Target, a bacterial DUF402 domain-containing protein: MSYDDHSGSFTQLDFGFGERAAKRYFAFDAKEKLQSYNLRNWQTAIPEAHLFILDDLACRKVLLYAPNAGLLVRDTPQQRYLFFTVVDLFLMPKTRVNRPIHRTQLELKGKWLIDLRNGRPFSHLDELFGVINDYLNRRKAIFHEIHACYGDYVGEEIGAGGIERRPEHWDKDYGATR

Starting binder, a 74-residue minibinder: MKKEIIKELAKNLEEMKKFFLPDTKVEVEIKYDDDYPTIDITLEDKSEDAEENLALAIKLAEIFVYALEEVLDD

Computed backbone of the complex, before any changes:
Amino acid sequence: MSYDDHSGSFTQLDFGFGERAAKRYFAFDAKEKLQSYNLRNWQTAIPEAHLFILDDLACRKVLLYAPNAGLLVRDTPQQRYLFFTVVDLFLMPKTRVNRPIHRTQLELKGKWLIDLRNGRPFSHLDELFGVINDYLNRRKAIFHEIHACYGDYVGEEIGAGGIERRPEHWDKDYGATR
Amino acid sequence: MKKEIIKELAKNLEEMKKFFLPDTKVEVEIKYDDDYPTIDITLEDKSEDAEENLALAIKLAEIFVYALEEVLDD
Repeated sequence: MSYDDHSGSFTQLDFGFGERAAKRYFAFDAKEKLQSYNLRNWQTAIPEAHLFILDDLACRKVLLYAPNAGLLVRDTPQQRYLFFTVVDLFLMPKTRVNRPIHRTQLELKGKWLIDLRNGRPFSHLDELFGVINDYLNRRKAIFHEIHACYGDYVGEEIGAGGIERRPEHWDKDYGATR
Repeated sequence: MKKEIIKELAKNLEEMKKFFLPDTKVEVEIKYDDDYPTIDITLEDKSEDAEENLALAIKLAEIFVYALEEVLDD
């Protein structure tokens, strides 16, 4: 549903990706700041011109396509685009406003108060491919192992253990089969 | 210092974990063996939602590795 809010494109994007002969896949979501916010409703030190408010669920959605995923923001009042990779979302300062979820009372659902200056700015949408390629071309090999344990079953029944998630294996297989 | 940068990245991972994955245990060990760092990330979730939680946890661990790559490149 959040995908239907896209604008400024001749296509609507659920997942954007640069089609690549190099067998690398990148997915992104697009959001828009249509107009200036009323700061009466938001307590933040972020100047309104740089403020963007992102739903937790939208952020979680982008994170699920990691590591080659990101968020495109069209900032209509400032006539610019900002791009955030999942690494940017991970590294940038995190300011949240928690709005209680009335139904479950287990966790607070919140809004992320994002400072757009943490994103990579550009003026024209056709620059996006270059921005994505810059990210994809900076990868280097760091060996890592991920061990996952599920409930009372240690990695056996769920099959989600990332034991073979080595960087070179990831670079080889990603985008083809998963 | 690389040790301080890694420590800051671990704080970021813990903050993301607290927000999205409160029931998931995440442990990160980084070991330098000669010229290469090795990263051992252990994820554990014993809740009824373990499959969904660990799917996201694995992605956060991969983002952590990517973030480490970007920081160590400098």

The site had two parts. A target strand from H144 to Y150 paired with the binder's second strand, while a largely hydrophobic surface around target L63, V86, F90 and W112 met the binder's two helices. Basic target residues, including R60, R96 and R138 to K140, lined the rim. All structures and binding outcomes here came from computation, and none was measured. Every edit was made to the binder, and the baseline was the best design so far.

## Candidate 1: L13S, P37D, K59M

L13, in the first helix, lay against target F90, and P37, in the second strand, grazed target I142 and F143. K59, in the second helix, packed against target L64 and A66 and hydrogen-bonded to the A66 backbone.

Predicted binding with these edits worsened sharply, and no reliable pose emerged. Serine gave up hydrophobic bulk and methionine could not donate lysine's hydrogen bond, so either may have hurt.

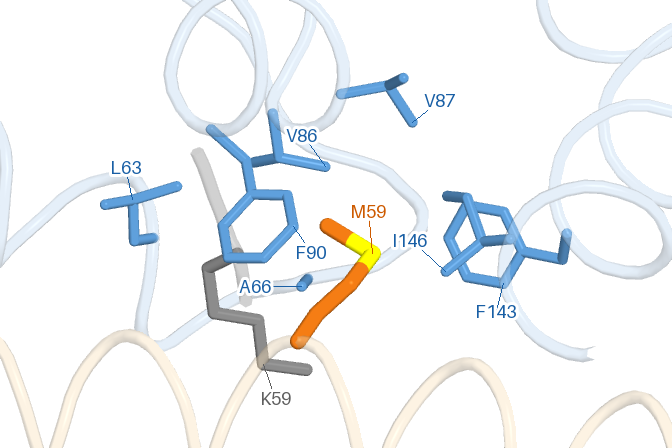
K59M near target L63, A66 and V86, with the old side chain gray, the new one orange and target residues blue. Each close-up shows one of several predicted models, with close polar atoms joined by dashes; a bond that most other predictions lack is treated as absent in the text.

## Candidate 2: L9F

L9, in the first helix, only brushed target F90 and L91.

The computed verdict was a loss, with the binder's placement uncertain. A rigid aromatic ring may have been too bulky here, either against the target or within the binder.

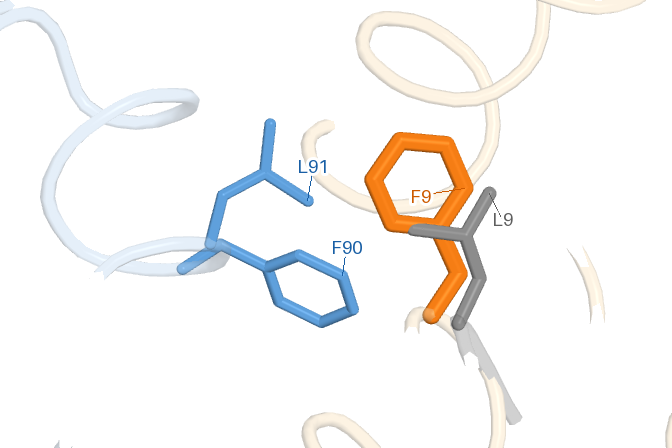
L9F, overlaid on the earlier pose, beside target F90 and L91.

## Candidate 3: F19D

F19, in the first helix, rested on target R96 and W112.

When F19D was introduced, predicted binding was weakened, and no dependable pose was found. Losing the ring's packing was a plausible cost, and in this setting a negative charge near the arginine apparently did not repay it.

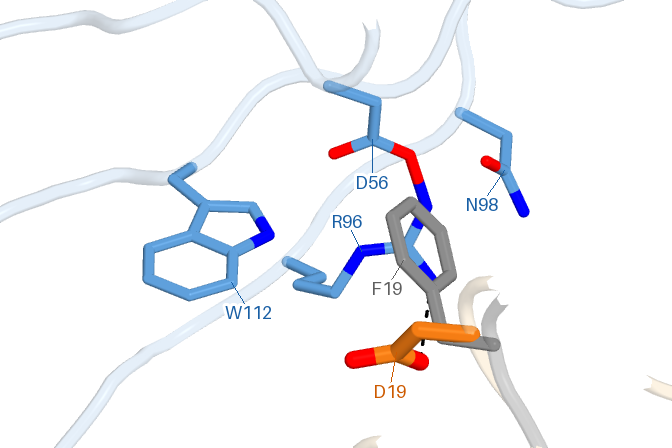
F19D with target D56, R96, N98 and W112.

## Candidate 4: F19Y, L56Y, E62D

F19 again began on target R96 and W112. In the second helix, L56 sat against target R60, L63 and L64, and E62 lightly touched target A66, P67 and I146.

This variant fell far short of the baseline in predicted binding and had no settled pose. Tyrosine may have crowded the space that L56 filled, though the other edits could have contributed.

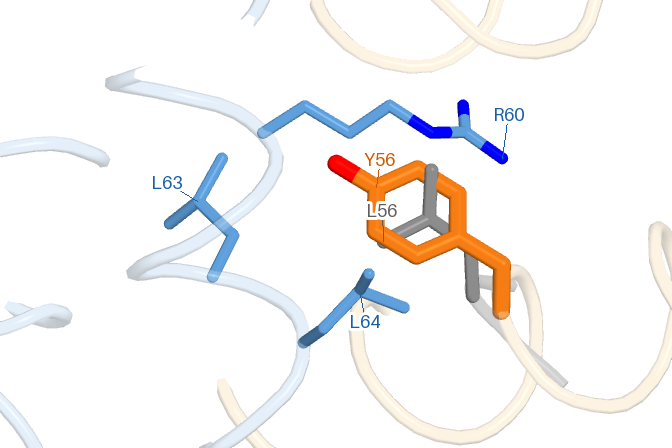
L56Y with target R60, L63 and L64.

## Candidate 5: F19D, I63T, E69S

F19D returned alongside two second-helix edits. I63 packed among target A66, V86, V87 and F90. E69 formed a salt bridge with target R139 and leaned on target K140 and I142.

Modelled binding with these edits held, and the baseline stayed. D19 formed a salt bridge with target R96, T63 kept target V86 and F90, and S69 retained only target I142. Since F19D alone had been a loss, its effect seemed to depend on the accompanying edits.

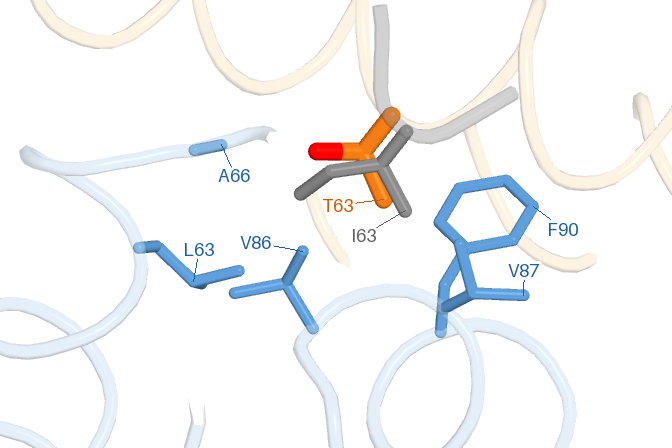
I63T among target L63, A66, V86, V87 and F90.

## Candidate 6: E69S

This edit singled out E69, with its salt bridge to target R139 and its packing on target K140 and I142.

The predicted verdict was neutral, so the edit was not kept. S69 touched only target I142, and some packing slipped elsewhere, including binder A50 on target Y150. The salt bridge appeared dispensable, as exposed ion pairs often are when water competes for both charges.

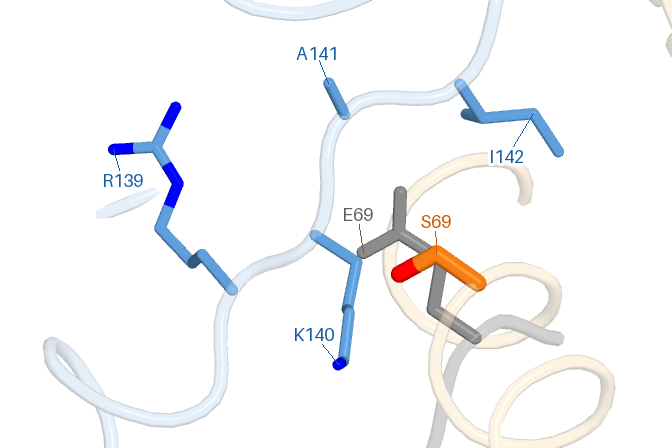
E69S beside target R139, K140, A141 and I142.

## Candidate 7: N12I

N12, a polar residue in the first helix, lay against target F90.

With N12I introduced, predicted binding improved, and this became the baseline. I12 still met target F90, and a hydrocarbon side chain probably suited that ring better than an amide. The pose also shifted: binder M16 left target L63, and binder I39 lost its packing on target H144 and its backbone bond to target F143. The gain may therefore not have been purely local.

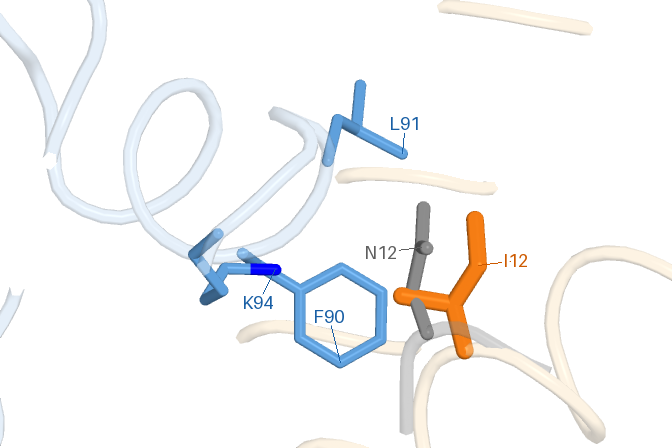
N12I with target F90, L91 and K94.

## Candidate 8: I12V, I39D, K59Q

I12 packed against target F90, and I39, in the second strand, now only skimmed target F143 and E145. K59 held target L64 and A66, including the backbone hydrogen bond.

The variant badly underperformed the baseline in computed binding and could not be placed reliably. Aspartate favors strands less than isoleucine does and might have been repelled by target E145. Shortening I12 and replacing K59 were also possible causes.

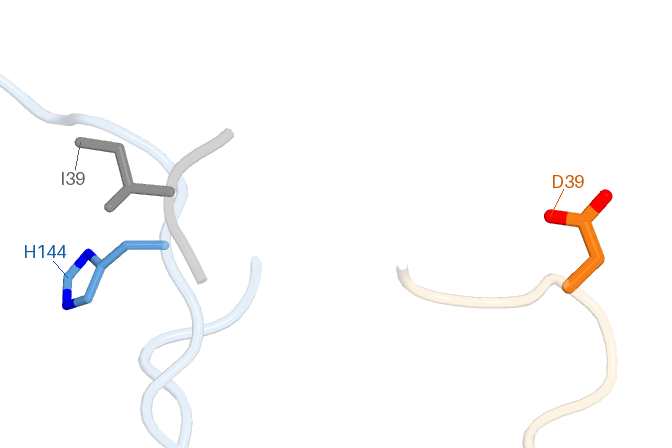
I39D, overlaid on the earlier pose, near target H144.

## Candidate 9: I58V, I63T, V65I

All three positions lay in the second helix. I58 had no consistent target contact, I63 packed against target A66, V86 and F90, and V65 grazed target I142 and R165.

Predicted binding with these edits improved, and all three were carried forward. V58 brushed target I146 and A148, T63 kept target V86 and F90, and I65 reached target H144. Binder L9 also settled onto target L91. The redistributed bulk may have seated the helix better, but no single edit could be credited.

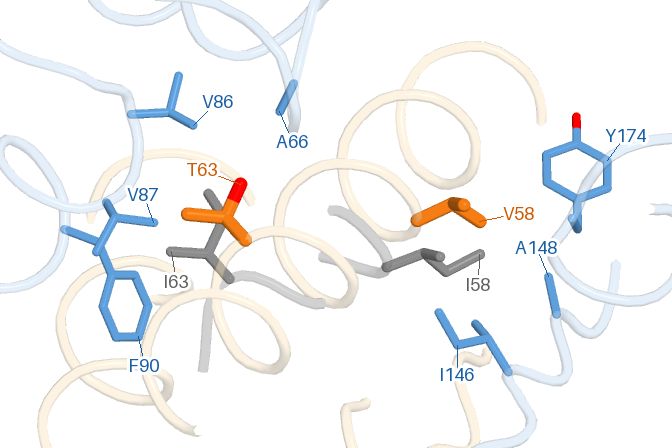
I63T and I58V, with target residues including V86, F90, I146 and A148.

## Candidate 10: K59A

K59 still lay along target L64 and A66 and hydrogen-bonded to the A66 backbone.

The modelled verdict was a loss. A59 kept target L64 but lost A66, and the pose shifted, with binder E62 picking up a salt bridge to target R165. Lysine probably supplied both a long packing surface and a well-placed donor. That reading also fitted the losing candidates containing methionine or glutamine here.

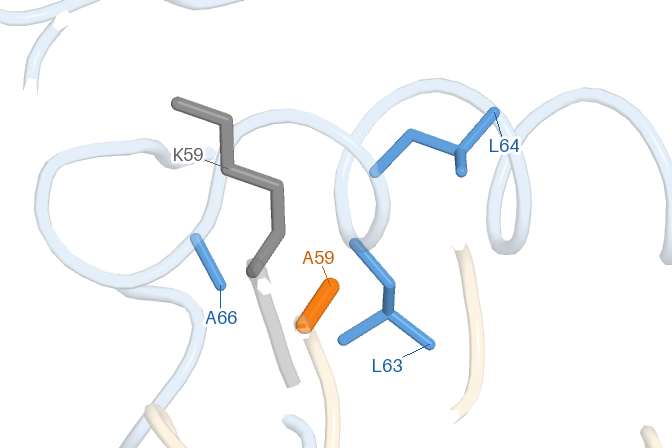
K59A with target L63, L64 and A66.

## Candidate 11: F19Q, I41L, E62K

F19 rested on target R96, and E62 on target P67. I41, in the second strand, made backbone hydrogen bonds with target E145 and H147.

When these edits were introduced, predicted binding was greatly weakened, leaving no trustworthy pose. Leucine has the same backbone groups as isoleucine but lacks its strand-favoring beta branch, so the pairing may have loosened. The share of each edit was unresolved.

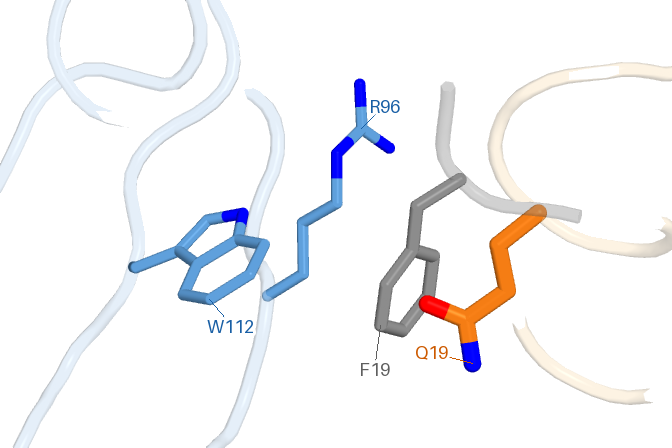
F19Q, overlaid on the earlier pose, with target R96 and W112.

## Candidate 12: F20Y, I39R, E52Q

F20, in the first helix, nestled among target C59, R60, L63 and W112, and its backbone hydrogen-bonded to R60. I39 paired with the backbone of target F143 and E145. E52, in the second helix, was in slight contact with target R60.

Expected binding was far below the baseline's, and the pose was undetermined. Tyrosine may have pushed a hydroxyl into a largely nonpolar pocket. Arginine also removed a beta-branched residue from the pairing strand, as aspartate had.

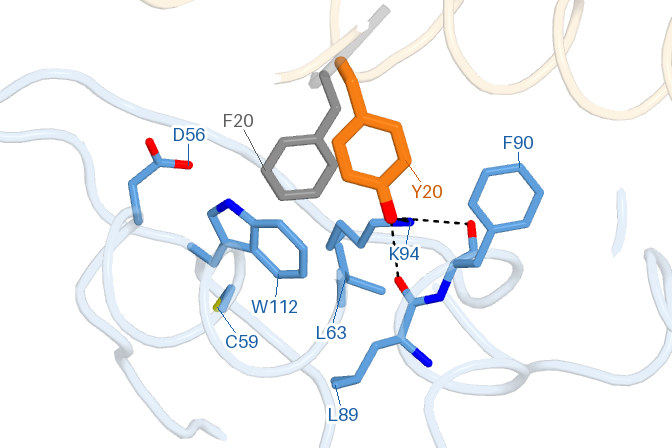
F20Y among target residues including C59, L63, F90 and W112.

## Candidate 13: T63A, Y66E, A67V

Along the second helix, T63 met target V86 and F90, Y66 lay across target P67, Y135 and R139, and A67 sat against target F90 and L91.

Computed binding with these edits worsened greatly, without a credible pose. The first two edits removed packing surface, while valine added bulk where alanine already touched the target. Any of them could have spoiled the fit.

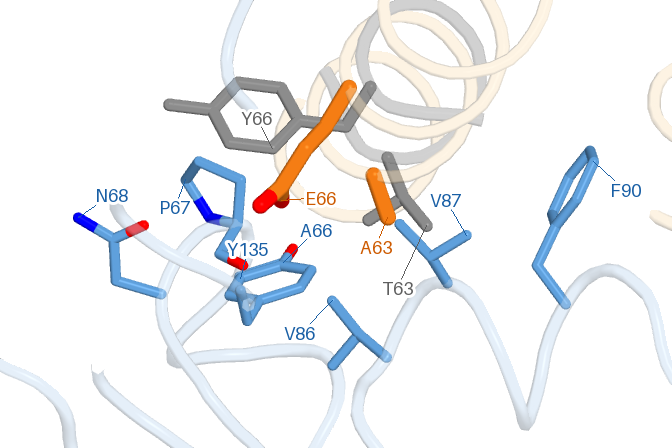
Y66E and T63A, overlaid on the earlier pose, with target residues including P67, V86, F90 and Y135.

## Candidate 14: E62K, E69S, D73E

E62 touched target P67. E69 packed against target K140 and I142 and hydrogen-bonded to the K140 backbone. D73, in the loop after the second helix, also leaned on target K140.

The predicted verdict was a gain, and all three edits entered the baseline. K62 skimmed target P67, I146 and G175, and E73 grazed target R138. S69 hydrogen-bonded to target R139 and stayed against K140. New packing joined binder T38 to target H144, binder I65 to target I142 and binder E70 to target R139.

This end of the helix may have settled more closely. E69S alone had been neutral on an earlier baseline and E62K had appeared in a large loss, so only the combination could be credited.

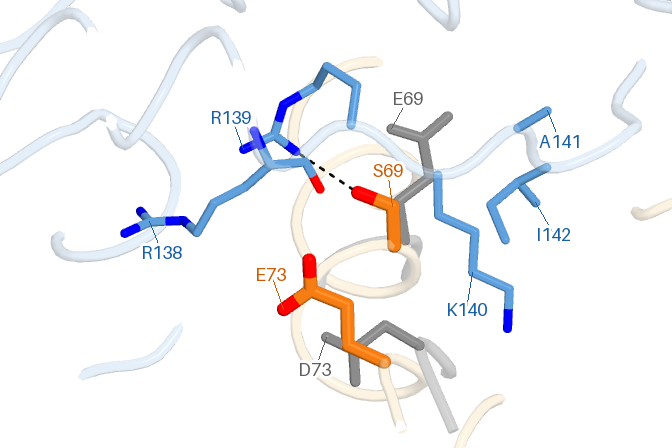
E69S and D73E beside target R138 through I142.

## Candidate 15: D35E

D35, in the loop before the second strand, had no lasting contact with the target.

Introducing D35E left predicted binding essentially unchanged, and the baseline stood. E35 made no lasting contact either, although binder F20 gained one with target L108. A conservative edit away from the interface probably had little to alter.

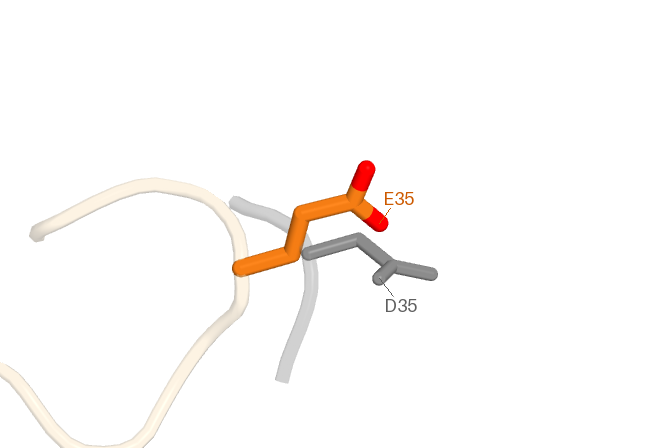
D35E, with no target residue close enough to be drawn.

## Candidate 16: L13V, L56Y, I65L

L13 packed against target F90, L56 against target R60, L63 and L64, and I65 against target I142 and H144.

The variant trailed the baseline by a wide margin in modelled binding, and its pose was unreliable. L56Y had now appeared in two large losses, consistent with crowding, though it was never tested alone. The other edits also reshaped side chains that packed directly on the target.

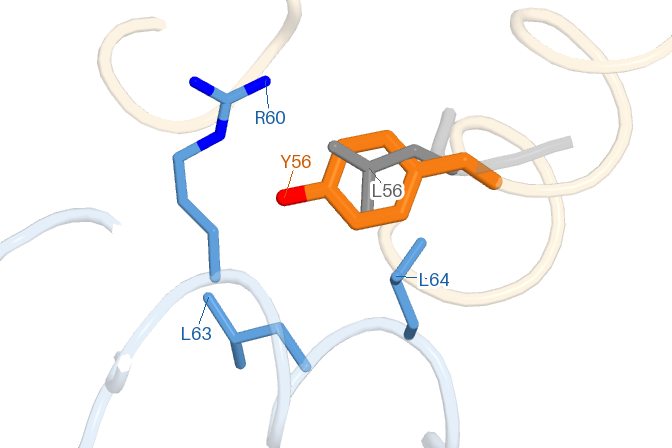
L56Y against target R60, L63 and L64.

## Candidate 17: Y36A, I41L, L72S

Y36, in the loop before the second strand, lay on target F143. I41 paired with the backbone of target E145 and H147 and packed against target I146. The backbone of L72, at the end of the second helix, hydrogen-bonded to target K140.

Predicted binding with these edits worsened sharply, and no convincing pose remained. I41L had also been part of an earlier large loss, again suggesting a preference for isoleucine. However, removing the Y36 ring or the bulk of L72 could equally have been responsible.

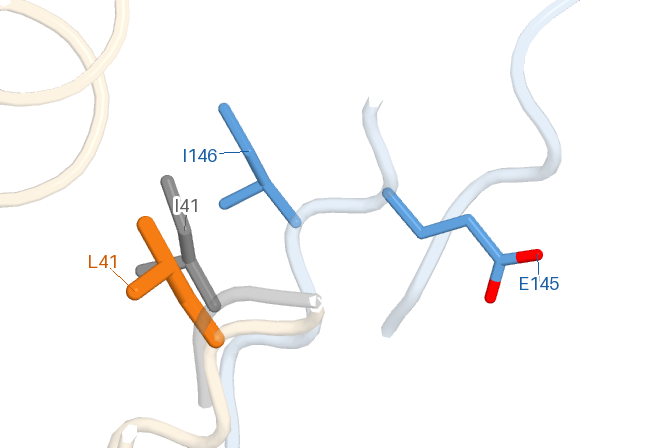
I41L, overlaid on the earlier pose, with target E145 and I146.

## Candidate 18: M16F, K46I, Y66T

M16, in the first helix, fitted among target F90, K94 and W112. K46, in the loop after the second strand, touched target G151. Y66 packed against target P67 and R139, and its backbone hydrogen-bonded to R139.

The computed verdict was a large loss, with no well-defined placement. Phenylalanine may have been too rigid for the space methionine occupied. Threonine, like glutamate earlier, removed the Y66 ring, but neither replacement was isolated.

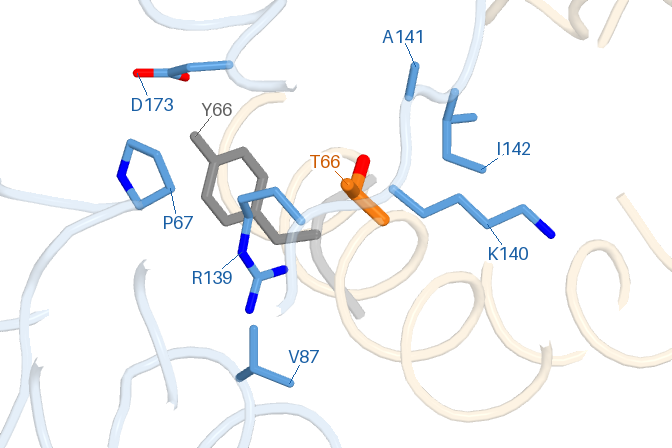
Y66T, overlaid on the earlier pose, with target residues including P67, R139 and I142.

## The resulting design

Candidate 14 was the best overall, carrying N12I, I58V, E62K, I63T, V65I, E69S and D73E. Its predicted binding was far better than the starting design's, and its interface was modelled with confidence.

Final binder: MKKEIIKELAKILEEMKKFFLPDTKVEVEIKYDDDYPTIDITLEDKSEDAEENLALAVKLAKTFIYALSEVLED

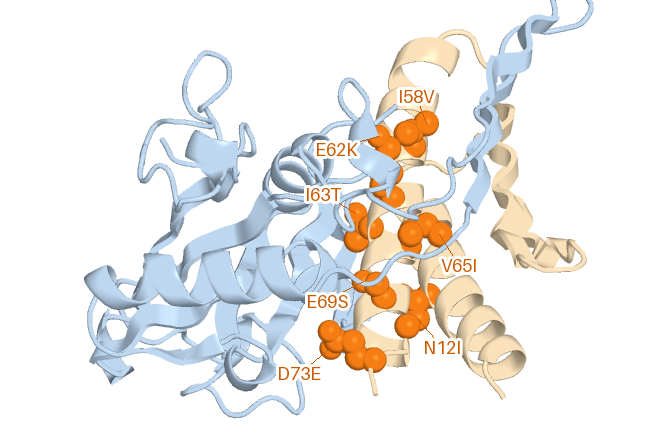
The final complex, with the target pale blue, the binder pale orange and side chains that differ from the start shown as orange spheres.

## What the target wanted

The predictions favored hydrophobic cover around target F90 and L91, supplied by binder L9, I12, L13, M16, F64 and A67, with a compact threonine accepted at 63. Isoleucine at 12 was the only edit to improve predicted binding by itself. Binder F20 filled the pocket by target L63 and W112, with F19 and L56 nearby. K59 offered the long side chain and hydrogen-bond donor that appeared to suit target A66.

They also favored keeping the strand pairing between binder I39, I41, L43 and D45 and target F143 to C149, with beta-branched residues at 39 and 41 and binder I65 packed alongside. At the basic rim, the best design had an aromatic Y66, a small polar S69 and an acidic E70 bridging target R138 and R139. A salt bridge from binder position 69 was not needed.

The clearest edits to avoid were L9F, K59A and, on its own, F19D. The predictions also argued against tyrosine at 20 or 56, leucine at 41, charge at 39, shrinking L13 and removing the Y66 ring, although that evidence came only from combined edits.